The target is an alkyl hydroperoxide reductase subunit C/thiol specific antioxidant domain-containing protein from Pseudomonadota.

Target sequence: MKPVAPELQVAAWLNTARPLSMAQLRGKVVAIYAFQMLCPGCVSHGIPQAKTIRTTFPEQDVAVIGLHSVFEHHDVMTRAALEAFVHEYRIDFPVAIDQPSAHGPIPLTMENYQLRGTPTLLLIDRQGRLRASHFGRADDMHVGALIAQLVAEAATQAVQCDDTACSIR

Starting minibinder sequence: DEEEEEEMENLFLELASLVARGKMTKEEAKELAEEEFGDFEEEFNYFFNNADELYDKYGYMSYYAQKKLEELRAAKQ

Structure prediction before any mutation:
Amino acid sequence: MKPVAPELQVAAWLNTARPLSMAQLRGKVVAIYAFQMLCPGCVSHGIPQAKTIRTTFPEQDVAVIGLHSVFEHHDVMTRAALEAFVHEYRIDFPVAIDQPSAHGPIPLTMENYQLRGTPTLLLIDRQGRLRASHFGRADDMHVGALIAQLVAEAATQAVQCDDTACSIR
Amino acid sequence: DEEEEEEMENLFLELASLVARGKMTKEEAKELAEEEFGDFEEEFNYFFNNADELYDKYGYMSYYAQKKLEELRAAKQ
Repeated sequence: MKPVAPELQVAAWLNTARPLSMAQLRGKVVAIYAFQMLCPGCVSHGIPQAKTIRTTFPEQDVAVIGLHSVFEHHDVMTRAALEAFVHEYRIDFPVAIDQPSAHGPIPLTMENYQLRGTPTLLLIDRQGRLRASHFGRADDMHVGALIAQLVAEAATQAVQCDDTACSIR
Repeated sequence: DEEEEEEMENLFLELASLVARGKMTKEEAKELAEEEFGDFEEEFNYFFNNADELYDKYGYMSYYAQKKLEELRAAKQ
């Protein structure tokens, strides 16, 4: 059994009417791109790949989320800068601002997912289990094949148990 | 195998990125790479002698490698 992906710890959301959660996204494959707007590999590879995933797979099957996990250049990678970046780079999928830590440079979601840096692609299956965490450049065909495999997997219904019985909700 | 080679390549790109950014010396990068994977002289020469070009192409930002560098420098004090 692959581990259940932690909830995102988010300071704010862009490009979505309501905050999203891993619990709400159960039943969909979730592709999360951790990025920093000043990260060259994020601009040249990660964000274009996220856009390709979004246009390749139906939204009912795959949710794409950007996660702005700032661990360098904190003074310039502000919310206002991110809003401009998202607009100018034509990012239309939801973008979460990773919650800054009060105690160090690493934001909370980056810490909980043990991210090494940016860009990072996280793939979470329909059951909410973390199936891939890939730091760096990932081949489009390999990523697409893996997502297609995860999409084809059946969602497991939640099972509820008390002392004597289990039921499906 | 392929999974182990991919992990090694990503680490070398992480370290090369820090060398290109002027945050780490080539000597420090080699030491950290050897600590993790042993001696891969040909790969070391490729990644660390071409760090600027690799950073222009891949552009990784690695917190993990910065943390390992801090540990390396602290151990030498």

All structures and binding outcomes here are computed predictions, not experimental measurements.

## Candidate 1: E14R and M61Y

The E14R/M61Y variant shows far poorer predicted binding, with no reliable pose. In the starting binder, Glu14 forms a salt bridge with the target's Arg116, and loop residue Met61 rests against its Cys39 and Glu72. Arginine may repel Arg116, and tyrosine may crowd the loop. Neither mutation is kept.

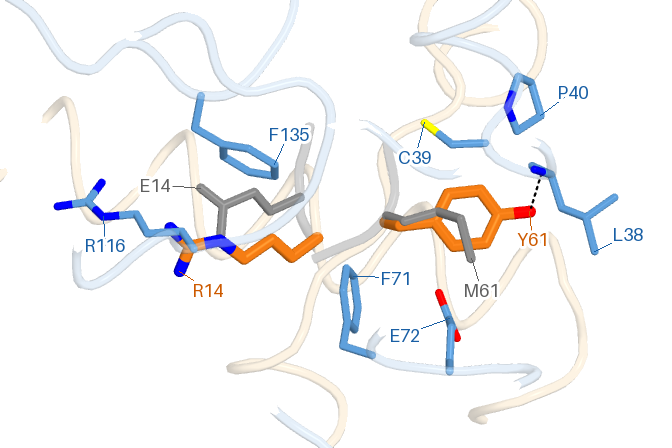
E14R and M61Y near the target's Arg116, Cys39 and Glu72, with old side chains gray, new ones orange and target residues blue. Dashes in these pictures mark polar contacts in a single prediction; the text goes by what most predictions agree on, which may be fewer bonds.

## Candidate 2: Y64F

With Y64F, the predicted affinity of the binder for the target rises. This helix 4 residue loses its hydroxyl but still lies against the target's Arg116 and shares a backbone hydrogen bond with it. The unchanged contacts leave the gain unexplained. This becomes the best design so far.

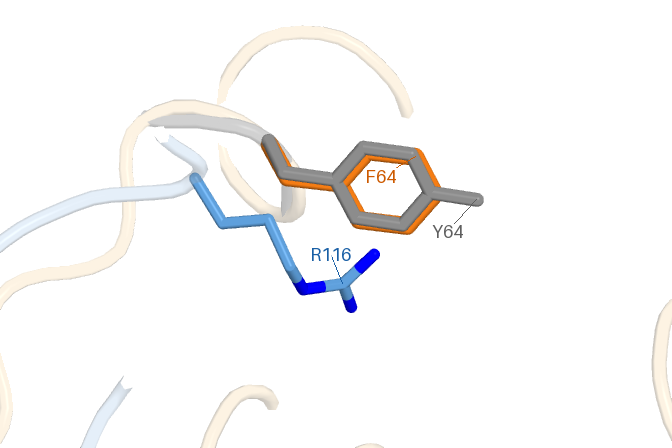
Y64F beside the target's Arg116.

## Candidate 3: S62K and Y63D

If we introduce S62K and Y63D, we see much looser predicted binding and no dependable pose. The binder's small Ser62 sits against the target's Phe135, while Tyr63 covers its Phe71, Pro105, Ile106 and Met110. Charged side chains probably suit these nonpolar surfaces badly, and both are dropped.

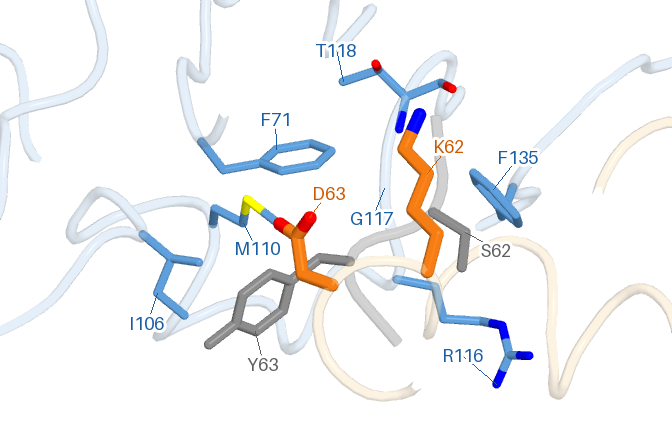
S62K and Y63D laid onto the earlier design's pose, near the target's Phe135, Phe71, Ile106 and Met110.

## Candidate 4: G59Y and Q66Y

The G59Y/Q66Y variant shows far weaker computed binding, and its placement is uncertain. The binder's Gly59 makes a backbone hydrogen bond to the target's Gly41, an approach that may leave no room for a ring. Replacing Gln66 also removes the amide that hydrogen bonds to the target's Glu72. Both original residues stay.

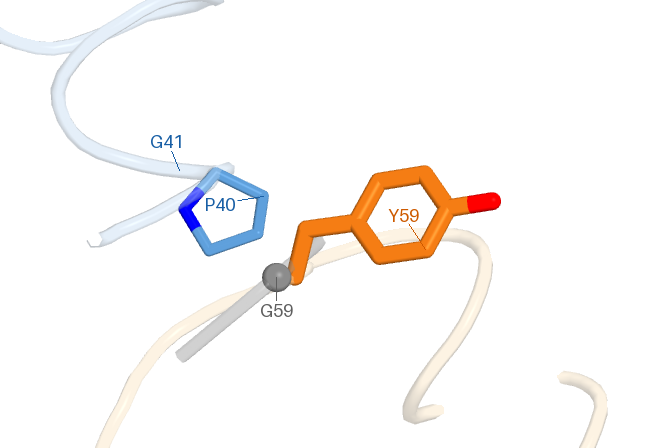
G59Y near the target's Pro40 and Gly41.

## Candidate 5: G59N and Y60V

With G59N and Y60V, predicted affinity falls. Asn59 preserves the bond to the target's Gly41 and touches Pro40. Val60 meets the target's Pro119 and Phe135 but gives up tyrosine's contacts with Gly136 and Arg137. The binder's Phe64 also loses its backbone bond to Arg116, suggesting that the loop sits differently. We discard the pair.

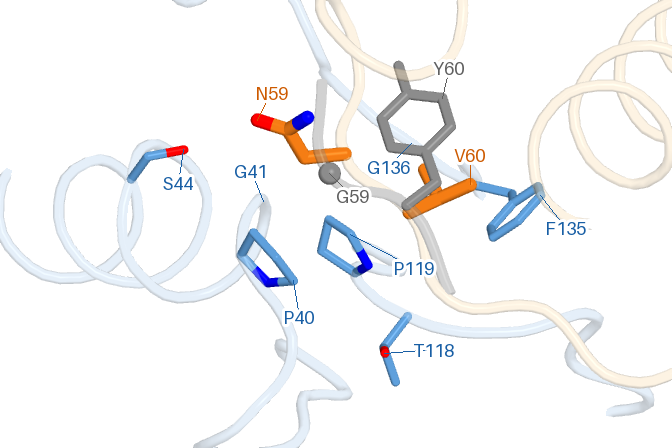
G59N and Y60V near the target's Pro40, Gly41, Pro119 and Phe135.

## Candidate 6: M61H

If we introduce M61H, predicted binding holds about steady. Methionine touches the target's Leu38 and Cys39, whereas histidine touches Cys39, Pro40 and Glu72. His61 gains a hydrogen bond to Glu72 as the binder's Gln66 loses its own, which may make an even trade. Met61 stays for now.

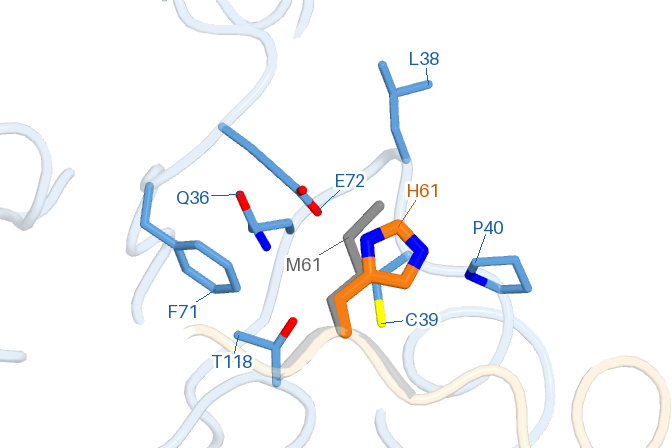
M61H among the target's Leu38, Cys39, Pro40 and Glu72.

## Candidate 7: Y55F

The Y55F variant shows essentially unchanged predicted binding. Either ring at this helix 3 position rests on the target's Pro40, so the hydroxyl appears dispensable. The best design so far keeps Tyr55.

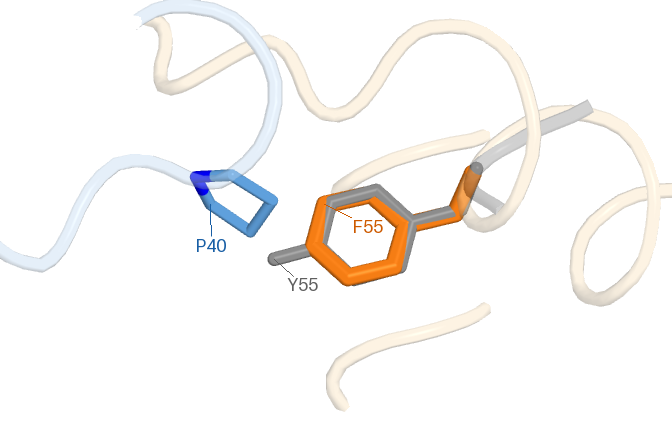
Y55F beside the target's Pro40.

## Candidate 8: Y60I and M61H

With Y60I and M61H, computed affinity rises. His61 again takes over the hydrogen bond to the target's Glu72. Ile60 keeps contact with the target's Phe135 but loses Gly136 and Arg137. Since M61H alone is neutral, isoleucine seems to make the difference, at least beside histidine, perhaps by fitting the loop better. Both mutations carry forward.

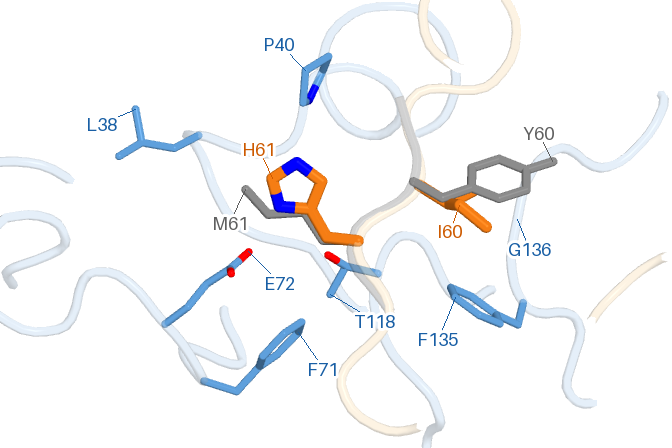
Y60I and M61H near the target's Phe135, Pro40 and Glu72.

## Candidate 9: E41D and H61E

If we introduce E41D and H61E, we see much looser modelled binding. Binder position 41, in helix 3, has no lasting target contact in either form. Glu61 replaces histidine's hydrogen bond to the target's Glu72 with a nearby like charge. That repulsion is the likelier cause, despite a new salt bridge from the binder's Lys23 to Glu72. Neither mutation is kept.

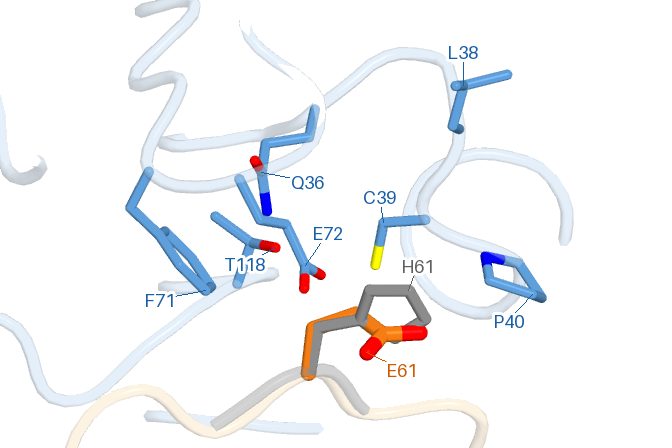
H61E near the target's Cys39 and Glu72.

## Candidate 10: R21Y and G59V

The R21Y/G59V variant shows far poorer predicted binding and no trustworthy pose. Tyrosine cannot reproduce the salt bridge from the binder's Arg21, in helix 1, to the target's Glu72. Branched valine may also obstruct the loop's approach to the target's Gly41. We drop both without knowing their separate effects.

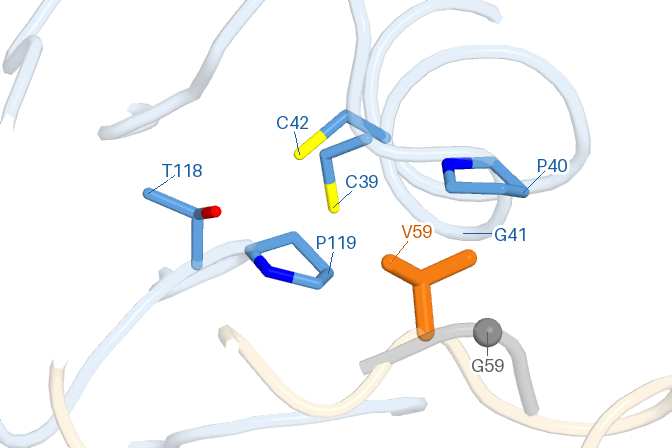
G59V laid onto the earlier design's pose, near the target's Pro40 and Gly41.

## Candidate 11: H61F and Y63L

With H61F and Y63L, predicted affinity falls. Phe61 touches more of the target, including Gln36, Leu38, Phe71 and His73, but cannot hydrogen bond to Glu72 as histidine does. The smaller Leu63 retains the target's Phe71, Ile106 and Met110 but loses Pro105. Either loss may outweigh the added contacts, and the pair is set aside.

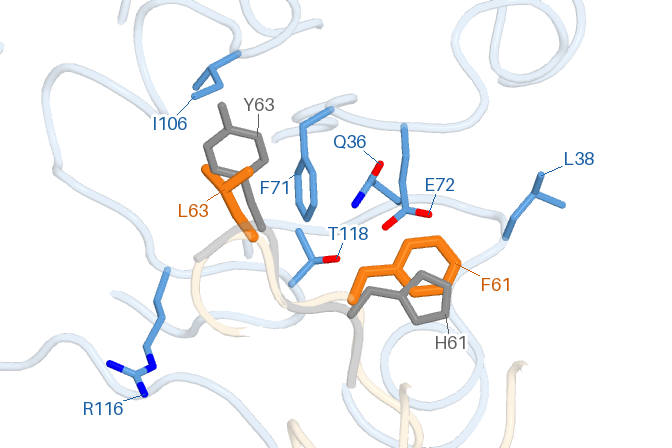
H61F and Y63L near the target's Leu38, Phe71, Glu72 and Ile106.

## Candidate 12: L11F and F64Y

If we introduce L11F and F64Y, we see tighter predicted binding. Binder position 11, in helix 1, only grazes the target's Arg116 before and after, and Tyr64 makes the same Arg116 contacts as Phe64. The contacts offer no explanation. Undoing an earlier gain at position 64 hints that Phe11 helps, but it is not tested alone. Both mutations carry forward.

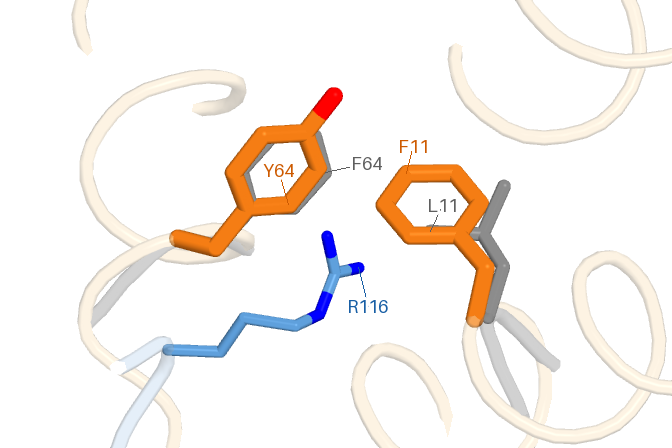
L11F and F64Y beside the target's Arg116.

## Candidate 13: R21N and I60V

The R21N/I60V variant shows much weaker computed binding. Short, neutral Asn21 loses arginine's salt bridge to the target's Glu72. Val60 keeps the target's Phe135 and adds Pro119, while the binder's Tyr63 slips away from Met110. The missing charge pair is a plausible cause, though valine may contribute. Neither is kept.

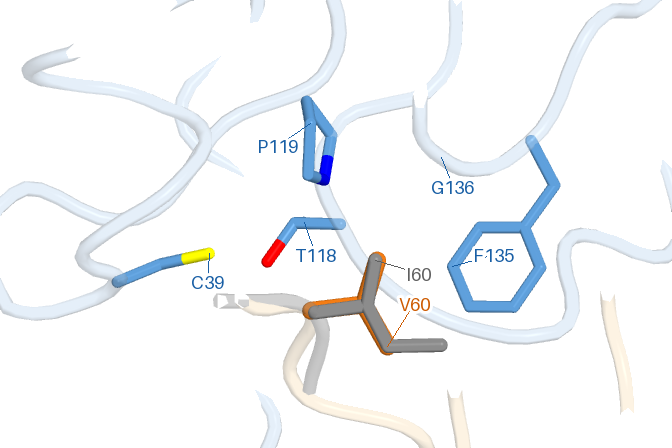
I60V near the target's Pro119 and Phe135.

## Candidate 14: E5R and N10Q

With E5R and N10Q, predicted affinity rises. In the best design so far, neither of these helix 1 positions holds a steady contact with the target. Arg5 still makes none, and the longer Gln10 just brushes the target's Phe135. So little contact does not explain the gain. The pair carries forward.

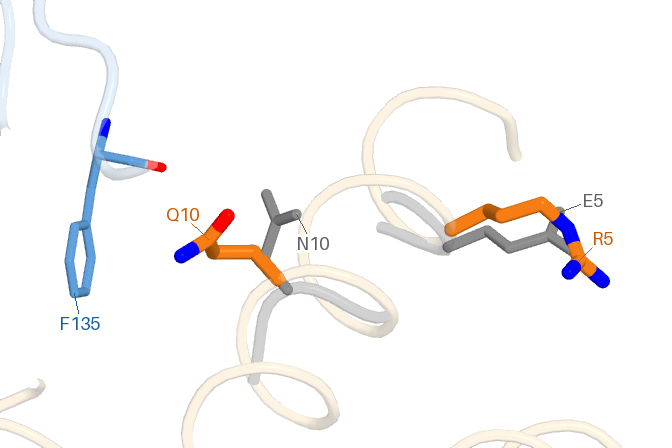
E5R and N10Q, with the target's Phe135.

## Candidate 15: Y64D

If we introduce Y64D, we see looser predicted binding. Asp64 keeps the backbone bond and contact with the target's Arg116 and even adds a salt bridge. A broad aromatic face may suit this arginine better than a small acid that is costly to strip of water. Tyr64 stays.

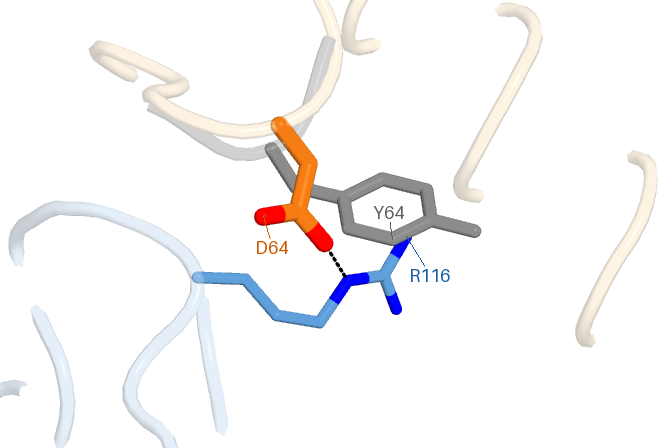
Y64D beside the target's Arg116.

## Candidate 16: R21A

The R21A variant shows far poorer predicted binding. Alanine loses the salt bridge to the target's Glu72, and the binder's Tyr55 also leaves Pro40. This single mutation isolates the importance of Arg21 and suggests that its loss also hurts candidates 10 and 13. We retain the arginine.

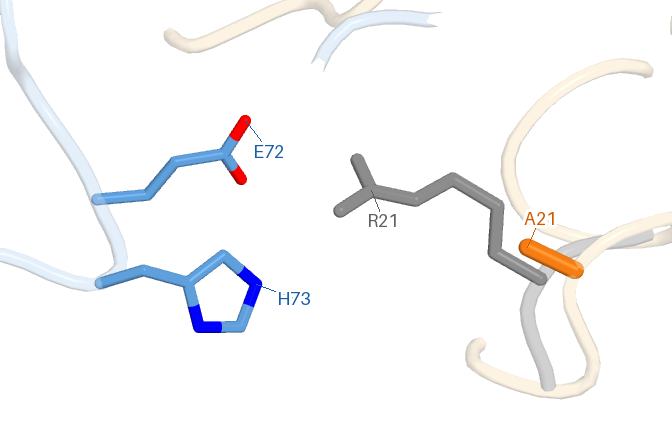
R21A near the target's Glu72 and His73.

## Candidate 17: F11E and H61Q

With F11E and H61Q, modelled affinity falls. Glu11, like phenylalanine, only skims the target's Arg116 and forms no salt bridge. Gln61 hydrogen bonds to the target's Gln36 but abandons histidine's contacts with Pro40 and Glu72. That may be a poor exchange, though losing Phe11 could also matter. Both are dropped.

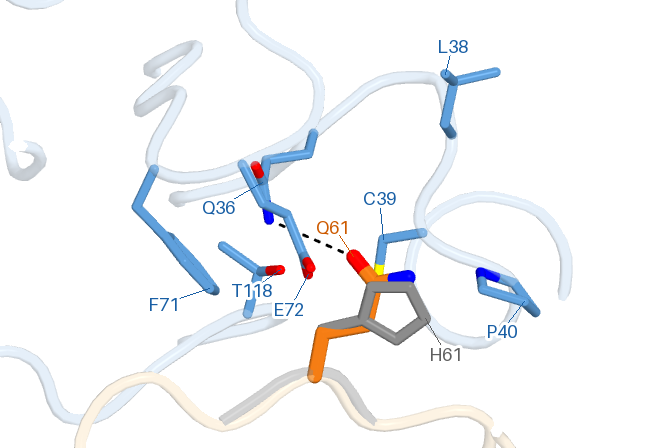
H61Q near the target's Gln36, Cys39, Pro40 and Glu72.

## Candidate 18: Y58F

If we introduce Y58F, predicted binding stays about level. Both rings at this helix 3 position lie against the target's Arg137, so the hydroxyl seems to add little. Tyr58 stays.

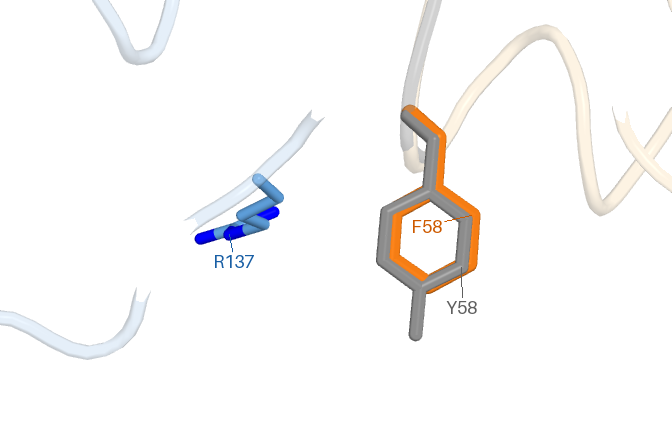
Y58F beside the target's Arg137.

## What the target favors

The best design overall is candidate 14, carrying E5R, N10Q, L11F, Y60I and M61H, with position 64 back at tyrosine. It is predicted to bind far better than the starting design, with a confidently modelled interface.

Final sequence: DEEEREEMEQFFLELASLVARGKMTKEEAKELAEEEFGDFEEEFNYFFNNADELYDKYGIHSYYAQKKLEELRAAKQ

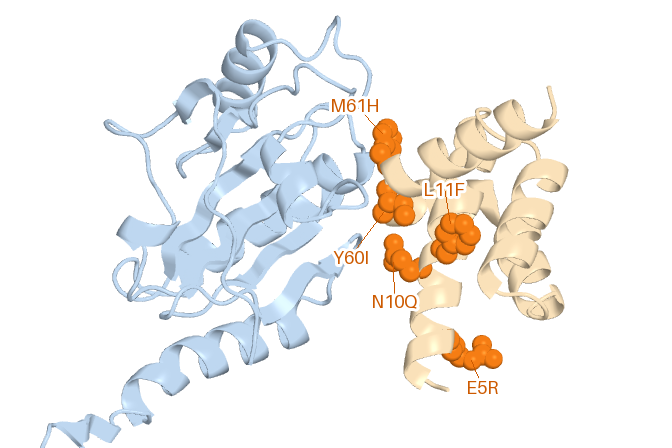
The final complex, with the target pale blue, the binder pale orange and side chains that differ from the start as orange spheres.

The predictions favor a binder whose loop and adjoining helix make backbone hydrogen bonds from positions 59, 61, 63 and 64 to the target's Gly41, Thr118 and Arg116. They favor glycine at 59, isoleucine at 60 and serine at 62, the last two against the target's Phe135. Histidine suits position 61, where it can hydrogen bond to the target's Glu72.

Around this loop, the predictions favor aromatic rings: Tyr63 on the target's Phe71, Pro105, Ile106 and Met110, and tyrosine or phenylalanine at 55, 58 and 64 against Pro40, Arg137 and Arg116, respectively. Helix 1 supplies complementary charges, with Arg21 facing the target's Glu72 and Glu14 facing its Arg116. Arg5, Gln10 and Phe11 accompany predicted gains without a clear role at the interface.

The clearest things to avoid are removing the binder's Arg21 and putting aspartate at 64. From paired mutations, and so with less certainty, the predictions also disfavor a positive charge at 14, an acid at 61, charges at 62 and 63, and larger residues at 59. Extra contacts, even a new salt bridge, do not by themselves mean tighter predicted binding.